Editing a nanobody against a DUF1330 domain-containing protein

The target was a DUF1330 domain-containing protein from Alphaproteobacteria: MVMRISGFAGVVCAGLLSAACASVGDTAPVAASPAAETAPAYMLVLGQIHDRDAFMAGYASKLAPLYEKYGGTYLAVTGGPSVEILEGDYSAASVVIGKWKNMEAARAFWNSPEYAPLKAARIDNQWGDFDVILVQGLPEPD

The starting nanobody, numbered sequentially along its chain, was: QVQLVETGGGLVQPGGSLRLSCTASGFTFSLFFNTWYRQAPGKQRELVAVINVGGGSTNYTDSVRGRFTISRDNTKNMVYLQMNSLKPEDTAVYYCNVGFSDSWGQGTQVTVSS

Computed backbone of the complex, before any changes:
Amino acid sequence: MVMRISGFAGVVCAGLLSAACASVGDTAPVAASPAAETAPAYMLVLGQIHDRDAFMAGYASKLAPLYEKYGGTYLAVTGGPSVEILEGDYSAASVVIGKWKNMEAARAFWNSPEYAPLKAARIDNQWGDFDVILVQGLPEPD
Amino acid sequence: QVQLVETGGGLVQPGGSLRLSCTASGFTFSLFFNTWYRQAPGKQRELVAVINVGGGSTNYTDSVRGRFTISRDNTKNMVYLQMNSLKPEDTAVYYCNVGFSDSWGQGTQVTVSS
Repeated sequence: MVMRISGFAGVVCAGLLSAACASVGDTAPVAASPAAETAPAYMLVLGQIHDRDAFMAGYASKLAPLYEKYGGTYLAVTGGPSVEILEGDYSAASVVIGKWKNMEAARAFWNSPEYAPLKAARIDNQWGDFDVILVQGLPEPD
Repeated sequence: QVQLVETGGGLVQPGGSLRLSCTASGFTFSLFFNTWYRQAPGKQRELVAVINVGGGSTNYTDSVRGRFTISRDNTKNMVYLQMNSLKPEDTAVYYCNVGFSDSWGQGTQVTVSS
């Protein structure tokens, strides 16, 4: 069973030790384990680009400073060989795998105030439709 | 829309070196990740190297790691692939690309043969 502190909108605890005591009912953020914080995170972007020129000009070209700030890099991209489907009926027209230092860094990028308007522009203008999946990787060898 | 031109290929003996160059019209390379791919006859095009956004970190497919180096000259808007210790299995047409573009140049043929 995982205990978790919610929201942090948390509460009142101004002048109280609730965070330390019974609000334990769910409540300080669970500290990430050391292994989780040192493992890379992978962001899988699966879907379709509808307007490639607009996607590149209005969205992708503006990601560089955010990747710099939040530590993102690309590991796998489409643009050359087709995605090879070895089994199953799934078909993805675009596949991108990004790597981040850890899960916390990837979440910080995804939820950043700088990224929010870029995400909204991509969605509101229908430049592309994607499933975006974040997973923790295994620790890297030295 | 995006027009890519690859140059620098040729015939070289095993162990030799070549430097490939890539230019693009319509886009600035430094605003995107940049890639080199290669395609041998009868095979799918495979990713060879990437230079990423941000700090410009690089990565490579395992078969070329330590032998190939991708780099970028932002003042000339050019991307390069330095290929050292070439092997016959590196024989392919090499293509560059910029970001998520699906436009391709003619490529440049690299042939490694004794």

All structures and binding outcomes described here were predicted by computer, and none was measured.

The first step, with the starting design as the reference, was N52R in the binder's CDR2. N52 lay against target T73 and Y74 and made a hydrogen bond to the Y74 backbone. The variant ranked lower. It had no dependable docked position, so the arginine's contacts could not be read. Perhaps the longer, charged side chain was hard to accommodate in the starting arrangement.

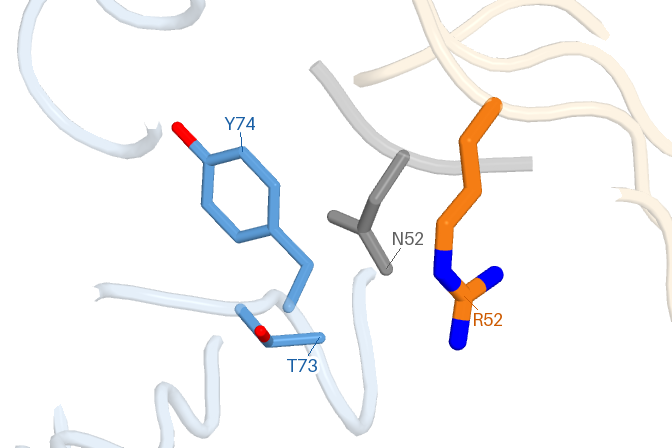
N52R near target T73 and Y74, with the old side chain in gray, the new one in orange and the target's residues in blue. In every panel, a dashed line is a polar contact in that particular model; only those that persist from model to model count as bonds in the text.

Next came F33D in CDR1, where the binder's phenylalanine rested on target Y74 and V77. This edit was predicted to weaken binding, and the model could not place the nanobody with any certainty. Aspartate is short and charged, a poor stand-in for a ring on a hydrophobic surface, and the starting design may have depended on that packing.

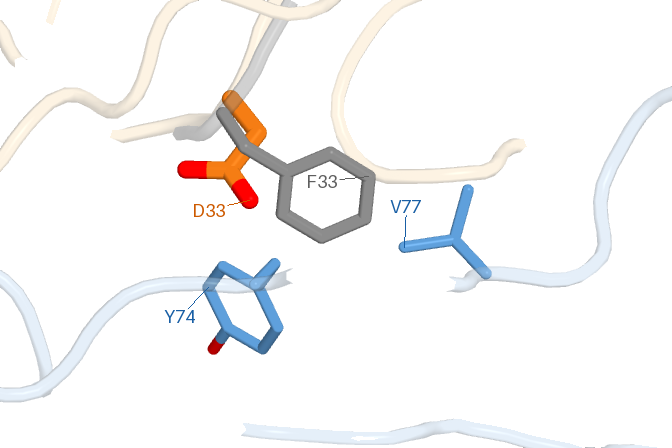
F33D with target Y74 and V77, the variant laid onto the earlier design's pose.

Step 3 combined F27Y in CDR1 with G99L in CDR3. Binder F27 sat against target M56, which G99 only grazed. Together they scored below the reference and gave no reliable complex. Either the added hydroxyl or the new bulk in place of glycine could have been responsible, and the pair did not separate them.

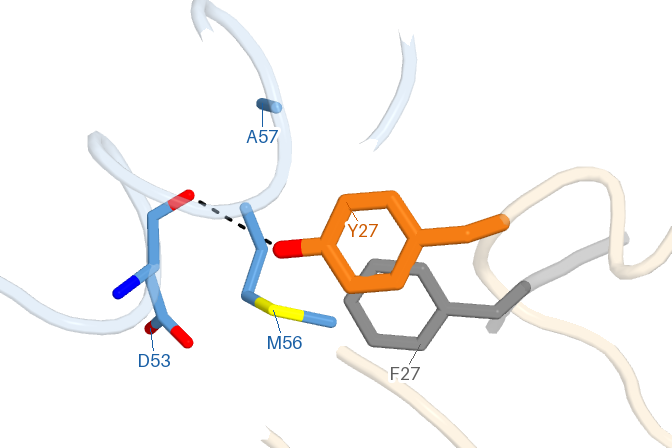
F27Y with target D53, M56 and A57.

In step 4, V53P replaced a CDR2 valine that touched target A64, Y67 and Y74. The proline variant ranked lower, with its position on the target unresolved. Proline is also small and nonpolar, but it restricts the backbone and removes an amide hydrogen, so a change in loop shape was a plausible cause.

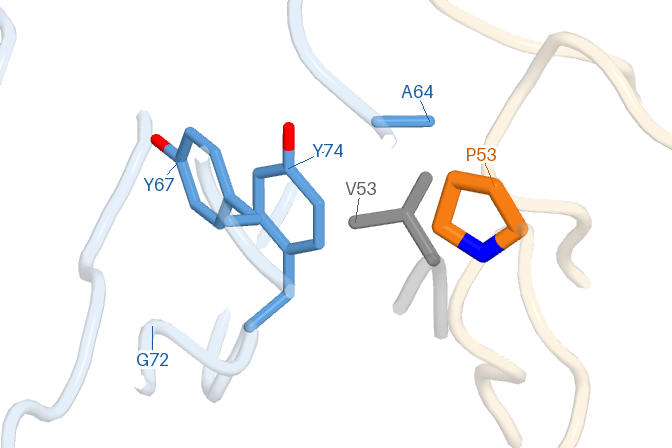
V53P with target A64, Y67, G72 and Y74.

Step 5 made G99W on its own, putting the largest side chain where the binder's glycine had just brushed target M56. Binding was predicted to weaken, and no convincing pose emerged. Both leucine and tryptophan had now appeared here in lower-ranking variants. That suggested CDR3 needed the small size or backbone freedom of glycine, although only the tryptophan was tested alone.

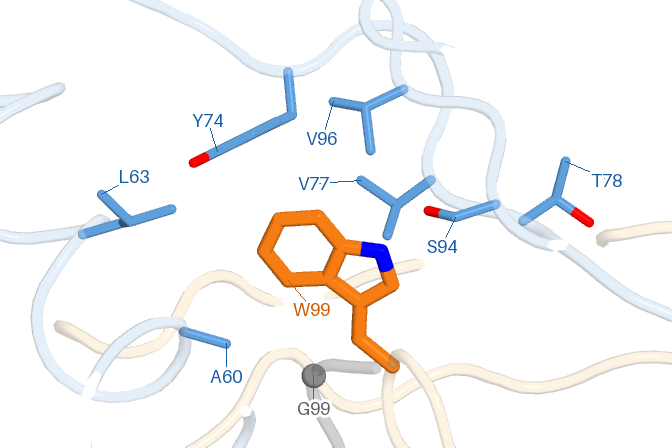
G99W with target A60, L63, Y74, V77, T78, S94 and V96.

S101R followed, at a CDR3 serine in contact with target M56. It scored below the reference, and the docking was uncertain. Target R52 was close by, already in a salt bridge with binder D102, so another positive charge may have been unwelcome. The size of arginine could equally have been the problem.

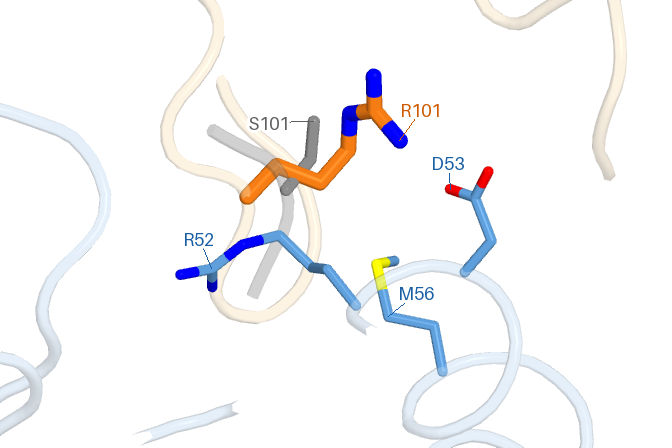
S101R with target R52, D53 and M56, the variant laid onto the earlier design's pose.

Step 7 was F100Y. This CDR3 phenylalanine nestled among target I49, F55, A60, Y74 and V96, while its backbone formed a hydrogen bond with target R52. The tyrosine version ranked lower and could not be placed reliably. Tyrosine adds only a hydroxyl, but burying one without a hydrogen-bond partner is costly, and these largely nonpolar surroundings probably offered it little.

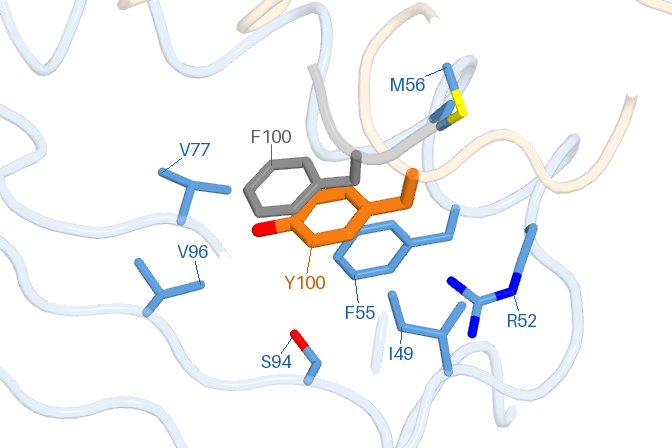
F100Y with target I49, R52, F55, M56, V77, S94 and V96.

With N52L, step 8 returned to the binder asparagine that touched target T73 and Y74 and bonded to the Y74 backbone. This edit was predicted to weaken binding and left the binding mode undefined. Leucine is near asparagine in size but has no polar group on its side chain, so losing the hydrogen bond was a reasonable explanation. Polarity alone was evidently not enough in this design, since arginine had also ranked lower.

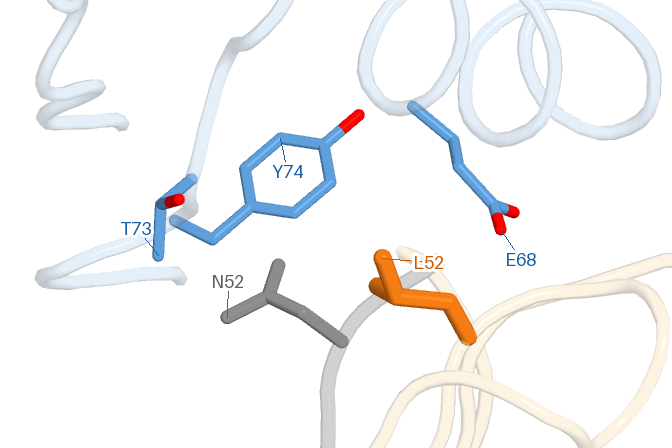
N52L with target E68, T73 and Y74.

Step 9 tried F32M in CDR1, where the ring lay across target M56, A60 and S61. Methionine scored below phenylalanine, again without a trustworthy pose. It kept the hydrophobic character, so the flat, rigid shape of the ring may have been what suited this helical surface. None of the edits so far was retained.

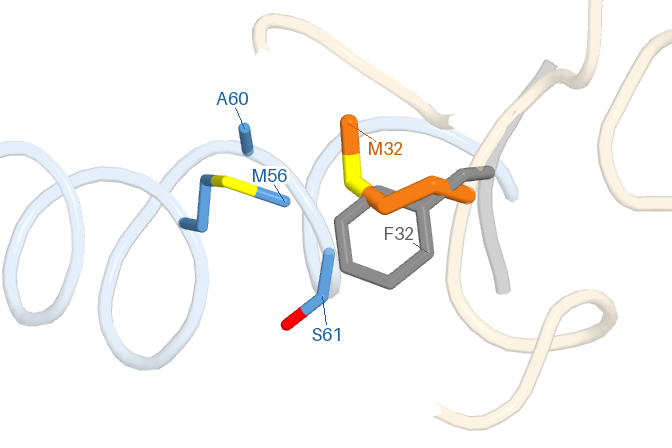
F32M with target M56, A60 and S61.

Step 10 changed the neighboring residue with L31D. The binder's leucine had touched target S61. The variant ranked higher and became the new reference. D31 still lay against S61, while binder F100 lost its contact with target V96. These contacts did not explain the gain. One possibility was that a partly exposed position next to a serine suited a small polar residue better than a greasy one.

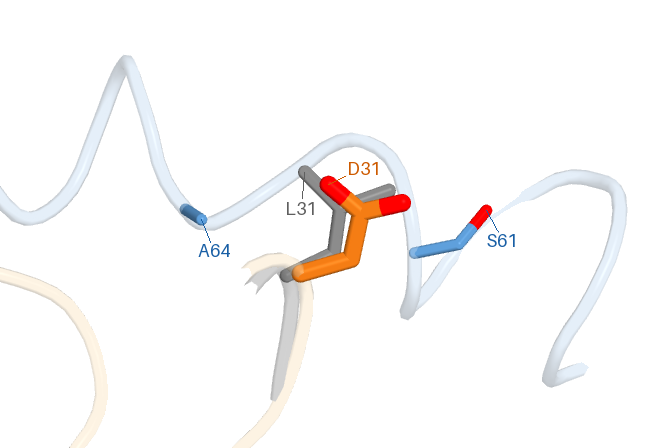
L31D with target S61 and A64, the old binder laid onto the new pose.

On that design, step 11 paired D31Y with F100L. Binder D31 touched target S61, and F100 now rested on target F55, M56, A60 and Y74, keeping its backbone hydrogen bond to target R52. The pair ranked far lower, with no settled placement on the target. Leucine may have filled the hydrophobic site less well, tyrosine may have been too bulky at position 31, or both. Neither edit was tested separately.

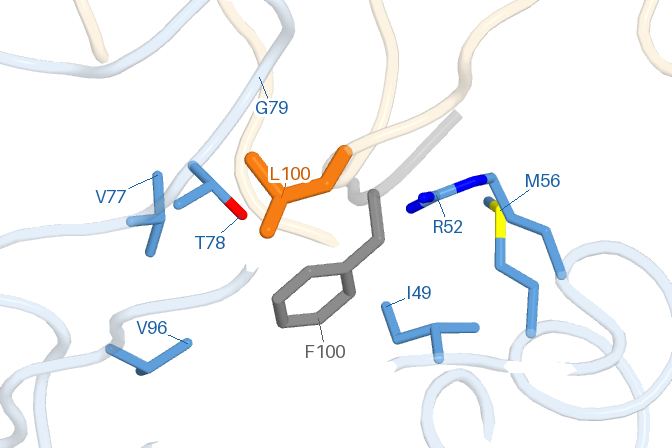
F100L with target I49, R52, M56, V77, T78, G79 and V96, the variant laid onto the earlier design's pose.

Step 12 brought together F32Y in CDR1 and V50I in CDR2. Binder F32 covered target M56, A60 and S61, whereas V50 had no persistent contact with the target. Predicted binding weakened sharply, and the model gave no clear complex. The hydroxyl might have disturbed the fit on the helix, or the larger isoleucine might have shifted the binder's own packing. The loss could not be assigned to either.

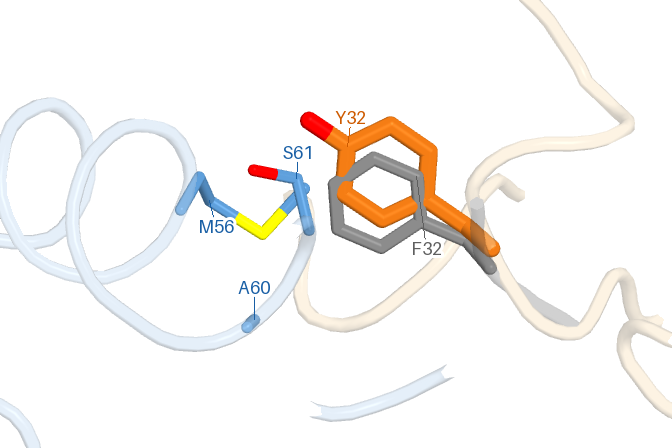
F32Y with target M56, A60 and S61.

In step 13, N52R was made again, now alongside S103I in CDR3 and with D31 in place. Binder N52 still touched target T73 and Y74 and bonded to the Y74 backbone, while S103 made no lasting contact. This variant scored far above the reference and replaced it, carrying both edits forward.

The nanobody shifted on the target. Its R52 kept a hydrogen bond to the Y74 backbone but gave up the asparagine's packing, and I103 settled against target R52 and M56. Binder V2, in the framework, came to lie on target D53 and M56 and made a backbone hydrogen bond to D53. In exchange, binder F27 left target M56, V53 left target Y67, and F100 lost its backbone bond to target R52.

Isoleucine plausibly supplied a hydrophobic anchor against the methionine and the aliphatic stem of the target's arginine, and the new pose may have given binder R52 room. Still, S103I was never tried alone, and N52R had been tried alone only before L31D, so the gain had to be credited to the pair.

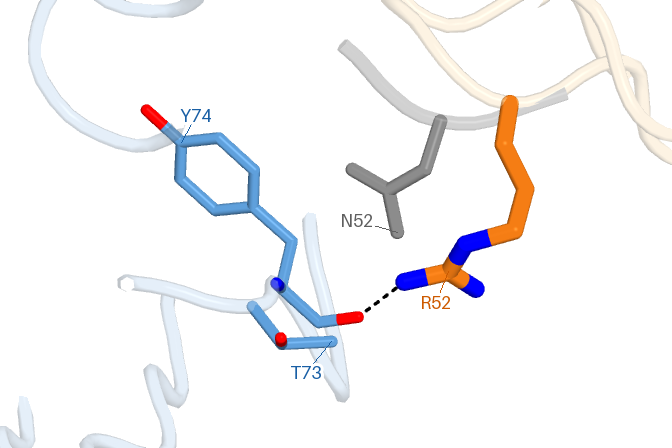
N52R with target T73 and Y74.

Step 14 repeated F33D on this reference, in which the binder's ring still rested on target Y74 and V77. The two designs ranked about level, and F33 was kept. The aspartate made only glancing contact with Y74 and none with V77. An edit that had lowered the starting design's rank was now tolerated, perhaps because the new contacts elsewhere made the complex less dependent on this ring.

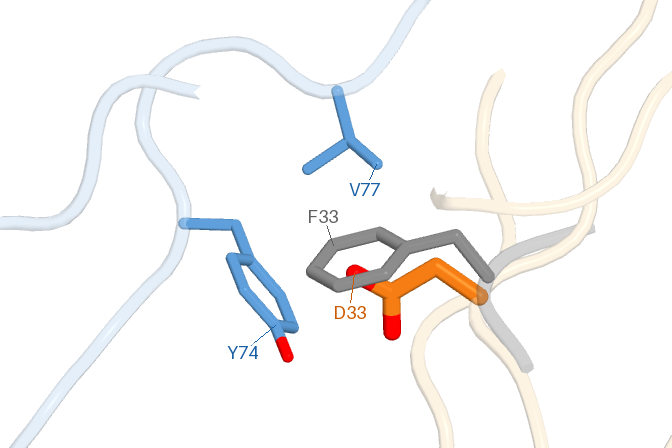
F33D with target Y74 and V77.

Step 15 introduced G54I at a CDR2 glycine that had no regular contact with the target. The edit was predicted to strengthen binding and was retained. I54 lay against target A64, P65 and E68, while a contact between binder F100 and target V96, which came and went between models, dropped out. The likely benefit was extra buried surface, since alanine, proline and the stem of glutamate offered a nonpolar patch that glycine could not reach.

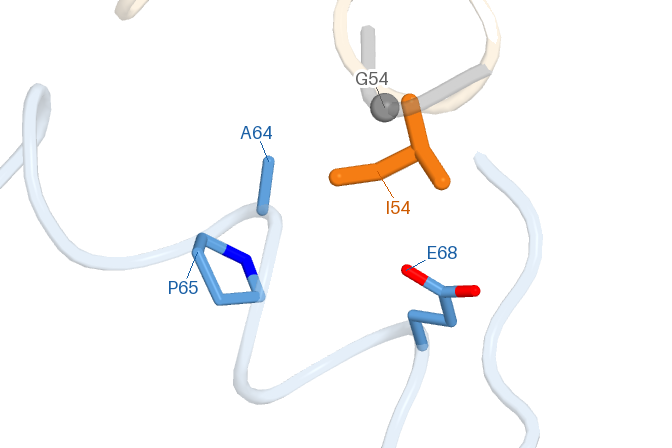
G54I with target A64, P65 and E68.

That variant was the best design of the run. It carried L31D, N52R, G54I and S103I, ranked far above the start and had a confidently modelled interface. Its sequence was: QVQLVETGGGLVQPGGSLRLSCTASGFTFSDFFNTWYRQAPGKQRELVAVIRVIGGSTNYTDSVRGRFTISRDNTKNMVYLQMNSLKPEDTAVYYCNVGFSDIWGQGTQVTVSS

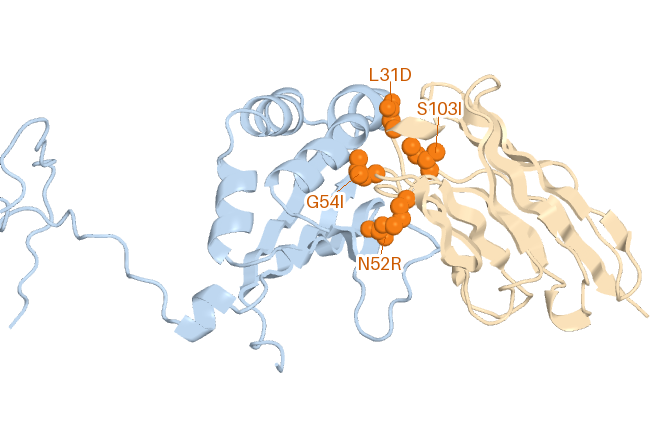
The whole final complex, with the target in pale blue, the binder in pale orange and the side chains that differ from the start as orange spheres.

Overall, the predictions favored hydrophobic cover along the target's helical face and the adjoining strands. In the final model, binder F100 sat among target A60, L63, Y74 and V77, and F32 lay across target M56, A60 and S61. Phenylalanine was preferred over each alternative tried at both positions. Branched aliphatic residues suited the flanks, with binder V53 and I54 around target A64, and V2 and I103 on target R52 and M56. Binder F33 covered target Y74 and V77 but appeared dispensable after the pose shifted.

The favored polar features were a small acidic residue at binder position 31 and a hydrogen-bond donor at 52 for the target's Y74 backbone, with arginine succeeding only in the company of D31 and I103. Binder D102 held a salt bridge to target R52, and framework residues Y37, Q44, R45 and W104 met the target between T78 and E84, though none of these was tested by an edit.

The predictions argued against bulk at binder position 99, a hydroxyl on the ring at 100, methionine at 32, leucine at 52, proline at 53 and arginine at 101. Those verdicts all came from the starting design, and as N52R and F33D showed, an edit could rank differently once the rest of the interface had changed.